Redesigning a minibinder against MinC

The target is MinC from Schleiferilactobacillus, possibly just one domain of it.

Target sequence: MASATLKGRKDGYEVQLDDAASFADNLTDLGGLLRQVHEAQAALHEDQANFVIVTGRRLLTPDQEIAVRALLDPYPHFQITAFKAAVMDAHDLSPLIRQTHVPVAIGVIRSGQERQFDGDVLFIGALHHGGVLKARGSVFLLGEAAGVIHAGYPDDAEAVVVGDLTGATQVRIADMVDIVDQANTHLTATSFAYVNDLHAIDYSECINLRQMRPRLYAQMEE

Starting binder sequence: MSKRVKARVYVSDVDNPLSERYVLDVEADLEDVKDFIEELKKRGGLVVVIGGKRKRITVEILD

Here is the predicted structure of the unmutated complex.
Amino acid sequence: MASATLKGRKDGYEVQLDDAASFADNLTDLGGLLRQVHEAQAALHEDQANFVIVTGRRLLTPDQEIAVRALLDPYPHFQITAFKAAVMDAHDLSPLIRQTHVPVAIGVIRSGQERQFDGDVLFIGALHHGGVLKARGSVFLLGEAAGVIHAGYPDDAEAVVVGDLTGATQVRIADMVDIVDQANTHLTATSFAYVNDLHAIDYSECINLRQMRPRLYAQMEE
Amino acid sequence: MSKRVKARVYVSDVDNPLSERYVLDVEADLEDVKDFIEELKKRGGLVVVIGGKRKRITVEILD
């Protein structure tokens, strides 16, 4: 089965890029489809074609969209009117993805190492056992967290830690500490850590983050 | 070394490797990005649990 298929519409064509095939195969097969449409248009004296690119369970990156658009360069009368995907929005990832105004750091923090940030941070990487990630604001994690995470250093009790904390050894917010213990686990993979009304570190589900920390979301919308 | 590069971050469901999707681009120190990419190679990708689902993180350097 070809990795790109064509379906006629009232106002153009729908191209389905098979999300089970590689993107490289999608590009190759789309190139062939576009050539076939061009040859058919010449025979029928048609001078415009509009394409909707449907990617199923694949969300194309900006560079991948550029690569798809570049396939139309030989055909100045062809245009892509939309890219559509059938993927569900990952609500549990929304706080991490929407932190576009928060400084982003990438890397690995190993045993005996500490990285400190002057405010909020989105950390993409691996925090090994014995490593320390410290921030004066909230900490958002995309990756493994096996060491110590310290948000709100030294005294911002409104800071939160968001991400997969199931492997952490300690979670700290301001001057409060929770030692993560497998035998006494109060974390889930959907948790975030915060300081509750009893001045202790507690956990809630990421779906509740907007309600519990609305100021975080107001900053992201600037 | 303080050379800055752009890195592209992707996430996929572990159970569906064809579910890979773009997350964001990051400007970061080349050494930090290379260190993380080496970590990912050692592990065959990095698996975390997000929203109750197992996710695989991958990264590539742009330019």

All the structures and binding effects described here came from computation, not measurement.

The first mutant, L18F, was predicted to be neutral as far as binding went. Neither leucine nor phenylalanine made steady contact with MinC from this binder loop, so the starting design stayed.

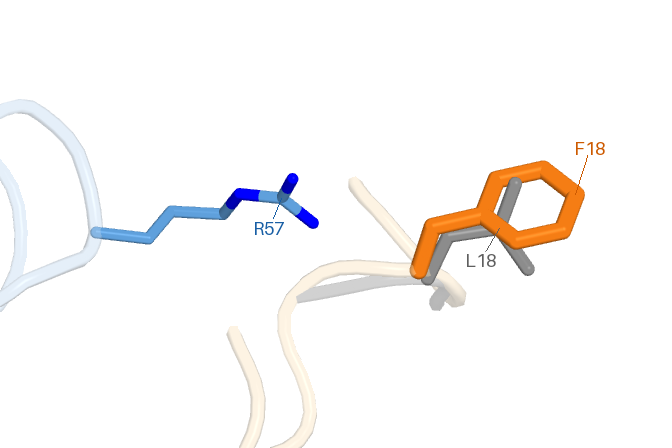
L18F near target R57, with the old binder laid onto the new pose (old side chain gray, new one orange, target residues blue). Here and below, any dashes link polar atoms that lie close in one sampled model; the text follows the consensus of the predictions, so the two can differ.

V48T seemed to enhance predicted affinity. Valine, in the binder's third strand, had rested against target G143. Threonine kept that contact and added a hydrogen bond to the glycine's backbone. The pose shifted, bringing binder V23 against target M88 and binder I50 against target L142. Threonine has much the same shape as valine, and its hydroxyl probably suited the exposed backbone better than a methyl group had. This became the best design so far.

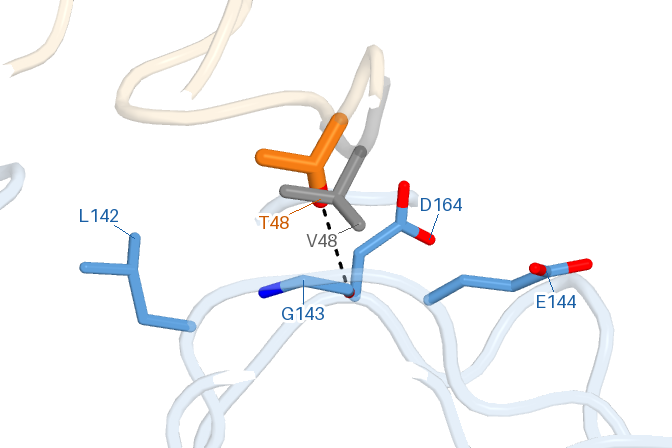
V48T beside target L142, G143, E144 and D164.

R21K/D32N/F36L was likely a setback, according to the prediction. In the binder's helix, D32 had formed a salt bridge with target R115, which the uncharged asparagine only brushed. F36 had covered target I106, G107, V108, I124 and G125, and the smaller leucine no longer reached I124. On the second strand, position 21 traded target L59 for V87 and M88. The lost charge pair and the thinner hydrophobic contact were both plausible causes.

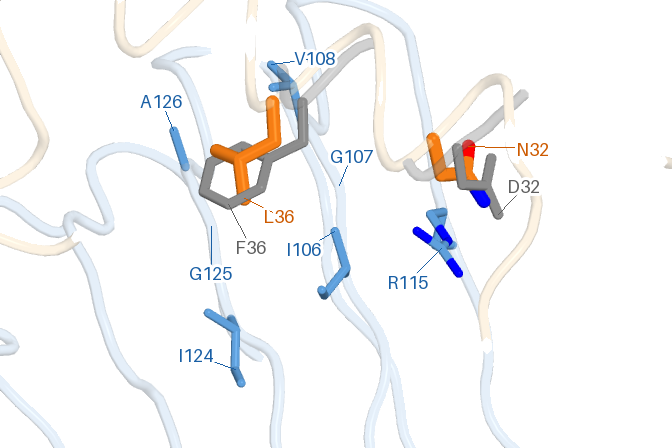
F36L and D32N with target I106, G107, V108, R115, I124, G125 and A126.

After T48N, the binder's computed affinity was on a par with the best design so far. Asparagine made no steady target contact, so the hydrogen bond to G143 disappeared, and binder I50 also left target L142. The contacts did not explain the tie, which suggested that polarity at position 48 might matter more than that particular bond. Threonine stayed.

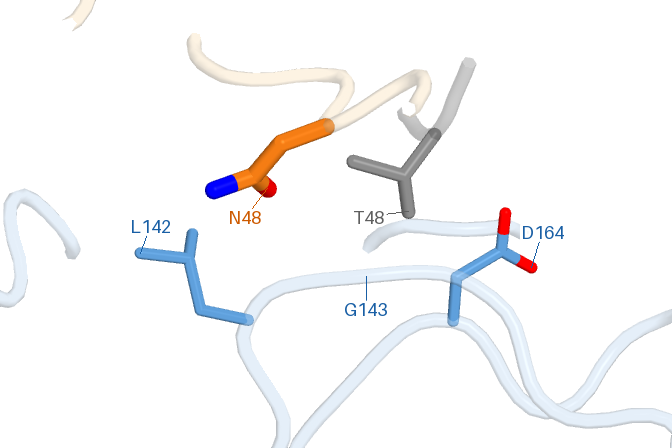
T48N near target L142, G143 and D164.

For predicted binding, V9E was severely detrimental. Valine, in the binder's first strand, had lain against target I124, and with glutamate the complex could not be modelled with confidence. Burying a charge against a hydrophobic side chain is costly, which may be what happened here.

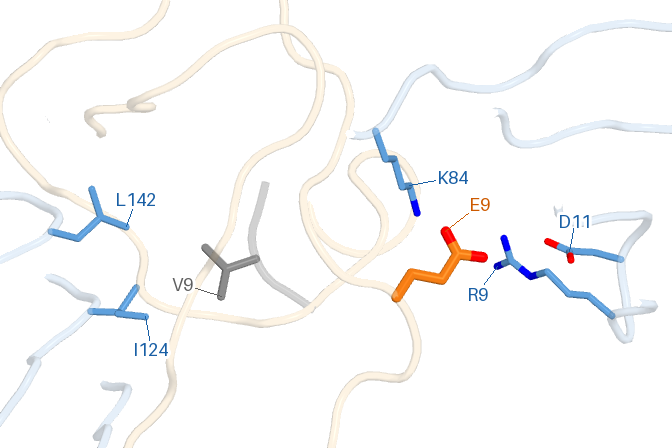
V9E laid onto the earlier design's pose, with target R9, D11, K84, I124 and L142.

Y22K/A28Y/R43N seemed to diminish modelled affinity sharply. Binder Y22 had grazed target K84, A85 and A86, binder A28 had sat against target I106, and binder R43 had formed a salt bridge with target E144. The mutant gave no reliable binding pose. Tyrosine may have been too bulky for the alanine's place, and asparagine could not supply the arginine's charge, but the substitutions could not be judged separately.

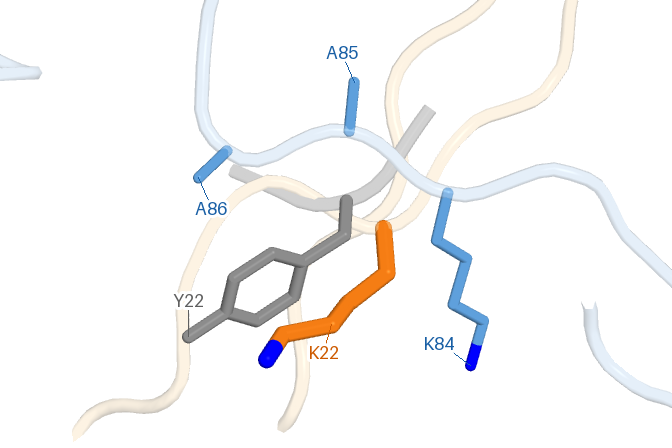
Y22K laid onto the earlier design's pose, with target K84, A85 and A86.

E39K was likely a major setback for predicted binding. From the binder's helix, glutamate had touched target V108, formed a salt bridge with R110 and hydrogen-bonded to H128. Lysine kept only the V108 contact and placed a positive charge near R110. The pose shifted, and binder D35 and F36 both came away from V108. Turning attraction into repulsion probably unsettled the helix's fit.

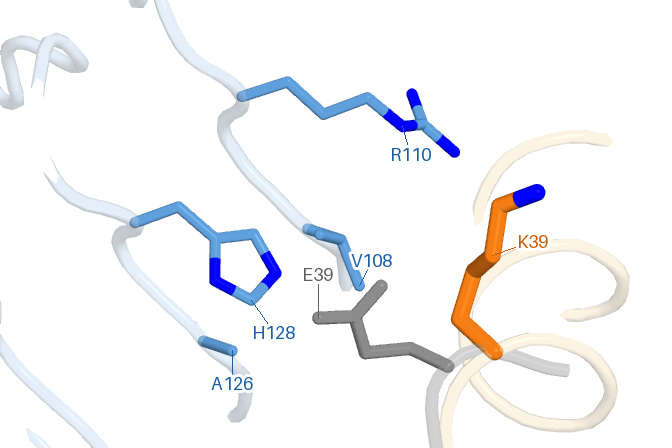
E39K with target V108, R110, A126 and H128.

After E27M, expected affinity matched that of the best design so far. Both side chains, on the binder's second strand, only skimmed target V104, so the position appeared peripheral. Binder I50 lost its contact with target L93 at no evident cost, and the substitution was not kept.

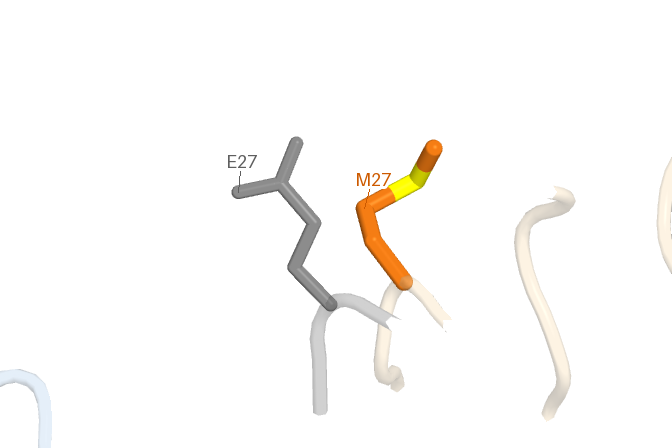
E27M, with no target residue close enough to be drawn.

As far as the computed binding went, V49T was beneficial. Like valine, threonine in the binder's third strand touched target A189 and hydrogen-bonded through its backbone to D164. The gains came elsewhere: binder L18 met target T81, while binder Y22 settled against target A86 and made a backbone-to-backbone hydrogen bond with A85. A hydroxyl may be a better neighbor for an aspartate, though the local contacts did not show why. This was now the best design so far, carrying V48T/V49T.

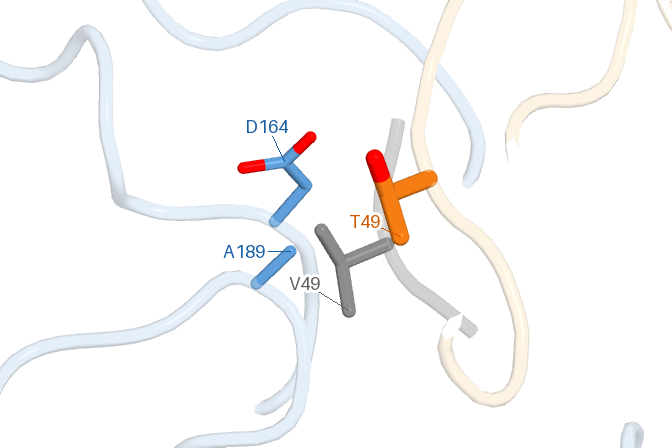
V49T beside target D164 and A189.

L24F/I50Y/R54I seemed to cut predicted affinity greatly. On the binder's second strand, F24 added target I97 and V104 to the leucine's contact with I124. On the third, Y50 kept target L93 but swapped L142 for L141, V162 and G163, hydrogen-bonding to the backbone of L141. Position 54 stayed clear of MinC. However, the pose shifted, binder V9 left target I124, and the Y22 backbone bond broke. The larger rings may have won their contacts by displacing the rest of the binder.

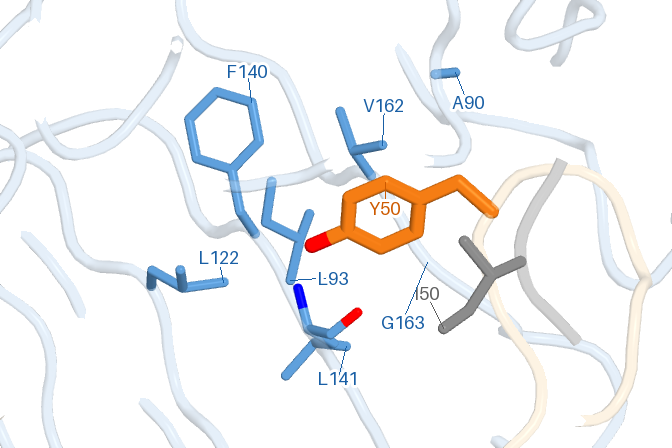
I50Y with target A90, L93, L122, F140, L141, V162 and G163.

V9I/L46I/T49V was likely a large step backward, by the prediction. In a shifted pose, binder I9 lost target I124 and only grazed I106. Binder L46, in the third strand, had touched target A126, G143 and E144, whereas isoleucine held none of them steadily. Binder V49 lay against target L142 instead of D164 and A189. Undoing the helpful V49T probably contributed, and position 9 may have had little room to spare, but neither effect was isolated.

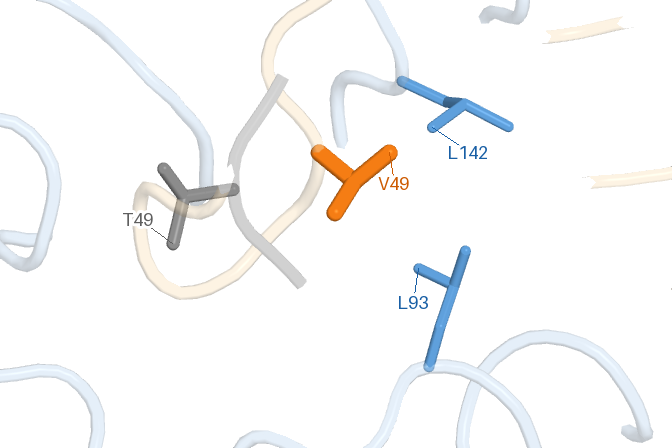
T49V, with the old binder laid onto the new pose, near target L93 and L142.

After V26I/T48I/K55R, modelled affinity fell far below the best design so far. Binder I26 added target I106 to valine's contact with V104, and R55, in the fourth strand, newly reached target M88 and formed a salt bridge with D92. Binder T48, however, had by now been hydrogen-bonding to both the G143 backbone and D164, and isoleucine merely leaned on L142 and G143. Binder L18 and Y22 also lost contacts. The result fitted a preference for polarity at position 48 without proving it.

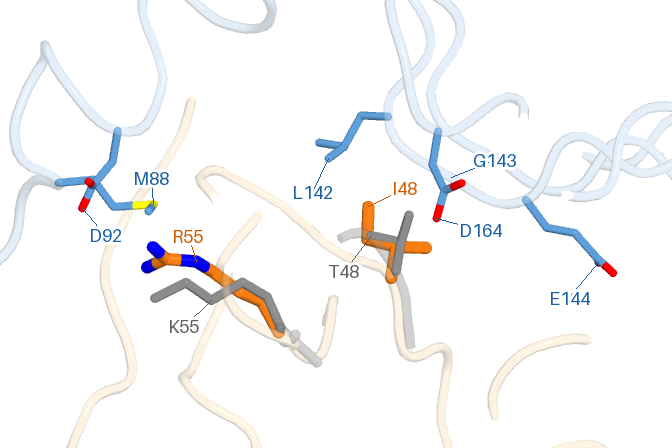
T48I and K55R with target M88, D92, L142, G143, E144 and D164.

In terms of expected binding, V33I/F36I/I50V was detrimental. In the binder's helix, I33 sat more firmly against target I106 than valine had, but I36 retained only I106 and G125 from the phenylalanine's broad footprint. Shortening binder I50 removed its contacts with target L93 and L142, and binder E39 lost its salt bridge with target R110. The smaller side chains probably left hydrophobic surface poorly covered.

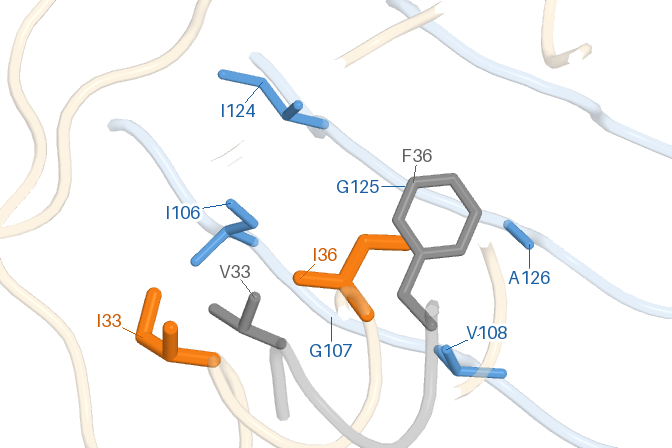
F36I and V33I with target I106, G107, V108, I124, G125 and A126.

Y22E/D35A/R43N seemed to weaken the computed affinity. Binder E22 hydrogen-bonded to target S94 in place of the tyrosine's contacts with A85 and A86. Binder D35 had touched target V108 and paired with R110, both of which alanine hardly reached, and N43 gave up the salt bridge with target E144. As the pose shifted, the E39 salt bridge and the T49 backbone bond went too. Stripping charges from the helix was a plausible cause, although Y22E may have shared the blame.

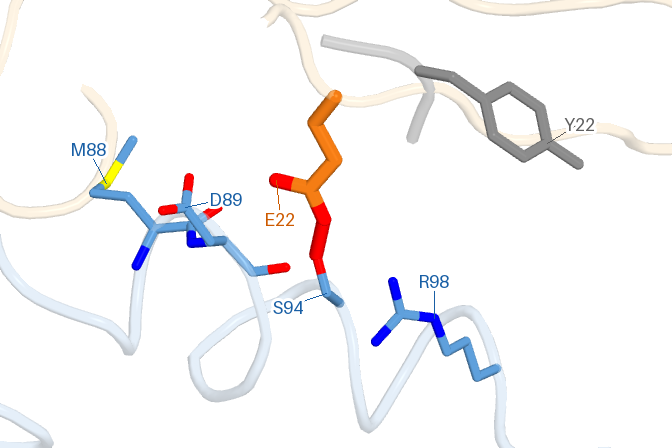
Y22E, with the old binder laid onto the new pose, near target M88, D89, S94 and R98.

F36Q was predicted to be a setback. Glutamine touched target I106 and hydrogen-bonded to its backbone, but gave up G107, V108, I124 and G125, and the binder adopted a different pose. Together with the mutants carrying leucine and isoleucine here, this single substitution suggested that the patch favored a broad hydrophobic ring.

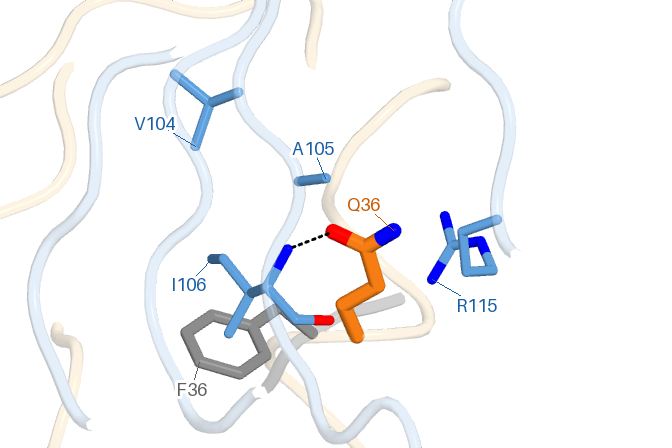
F36Q, with the old binder laid onto the new pose, near target V104, A105, I106 and R115.

After L46I/V59A/I61L, the binder showed a predicted gain in affinity over the best design so far. This time binder I46 held target G143 and E144, losing only A126. In the fourth strand, A59 gave up valine's contact with target I106, and position 61 remained away from MinC. The pose shifted: binder Y22 moved from target A85 and A86 to T61, binder L18 left target T81, binder L24 gained target V104, and binder T49 added a hydrogen bond to target D164. The gain may have come from this reseating, but no one substitution could take the credit. All three were kept.

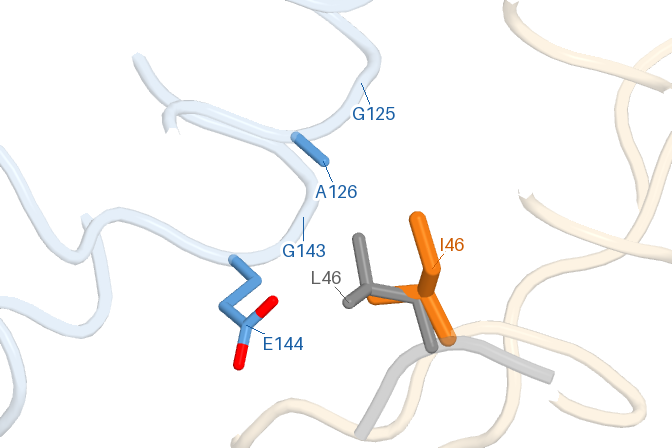
L46I with target G125, A126, G143 and E144.

That mutant was the best design overall. It carried L46I/V48T/V49T/V59A/I61L, had a confidently modelled interface, and was predicted to bind far better than the starting design.

Final binder sequence: MSKRVKARVYVSDVDNPLSERYVLDVEADLEDVKDFIEELKKRGGIVTTIGGKRKRITAELLD

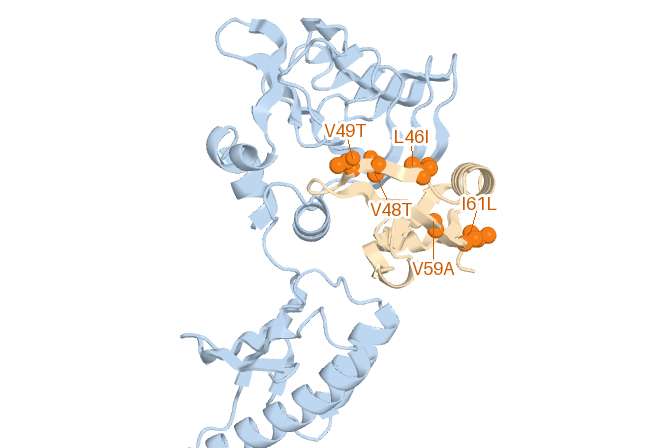
The final complex, with the target pale blue, the binder pale orange, and side chains that differ from the start as orange spheres.

For this target, the predictions favored hydrophobic cover over MinC's V104, I106 and I124, supplied by binder V9, L24, V26, A28 and an aromatic F36, with binder I50 and I57 against target L142. On the helix, they favored acidic residues at 32, 35 and 39, facing target R115, R110 and H128, and arginine at 43 opposite target E144, though only position 39 was tested alone. On the third strand, they favored small polar side chains at 48 and 49, particularly threonine, beside the target's G143 backbone and D164.

The predictions argued against a charge at binder position 9, a positive charge at 39, and a polar replacement for F36. Less certainly, since these came in combinations, they disfavored smaller hydrophobic residues at 36, bulky rings at 24, 28 and 50, and isoleucine at 48.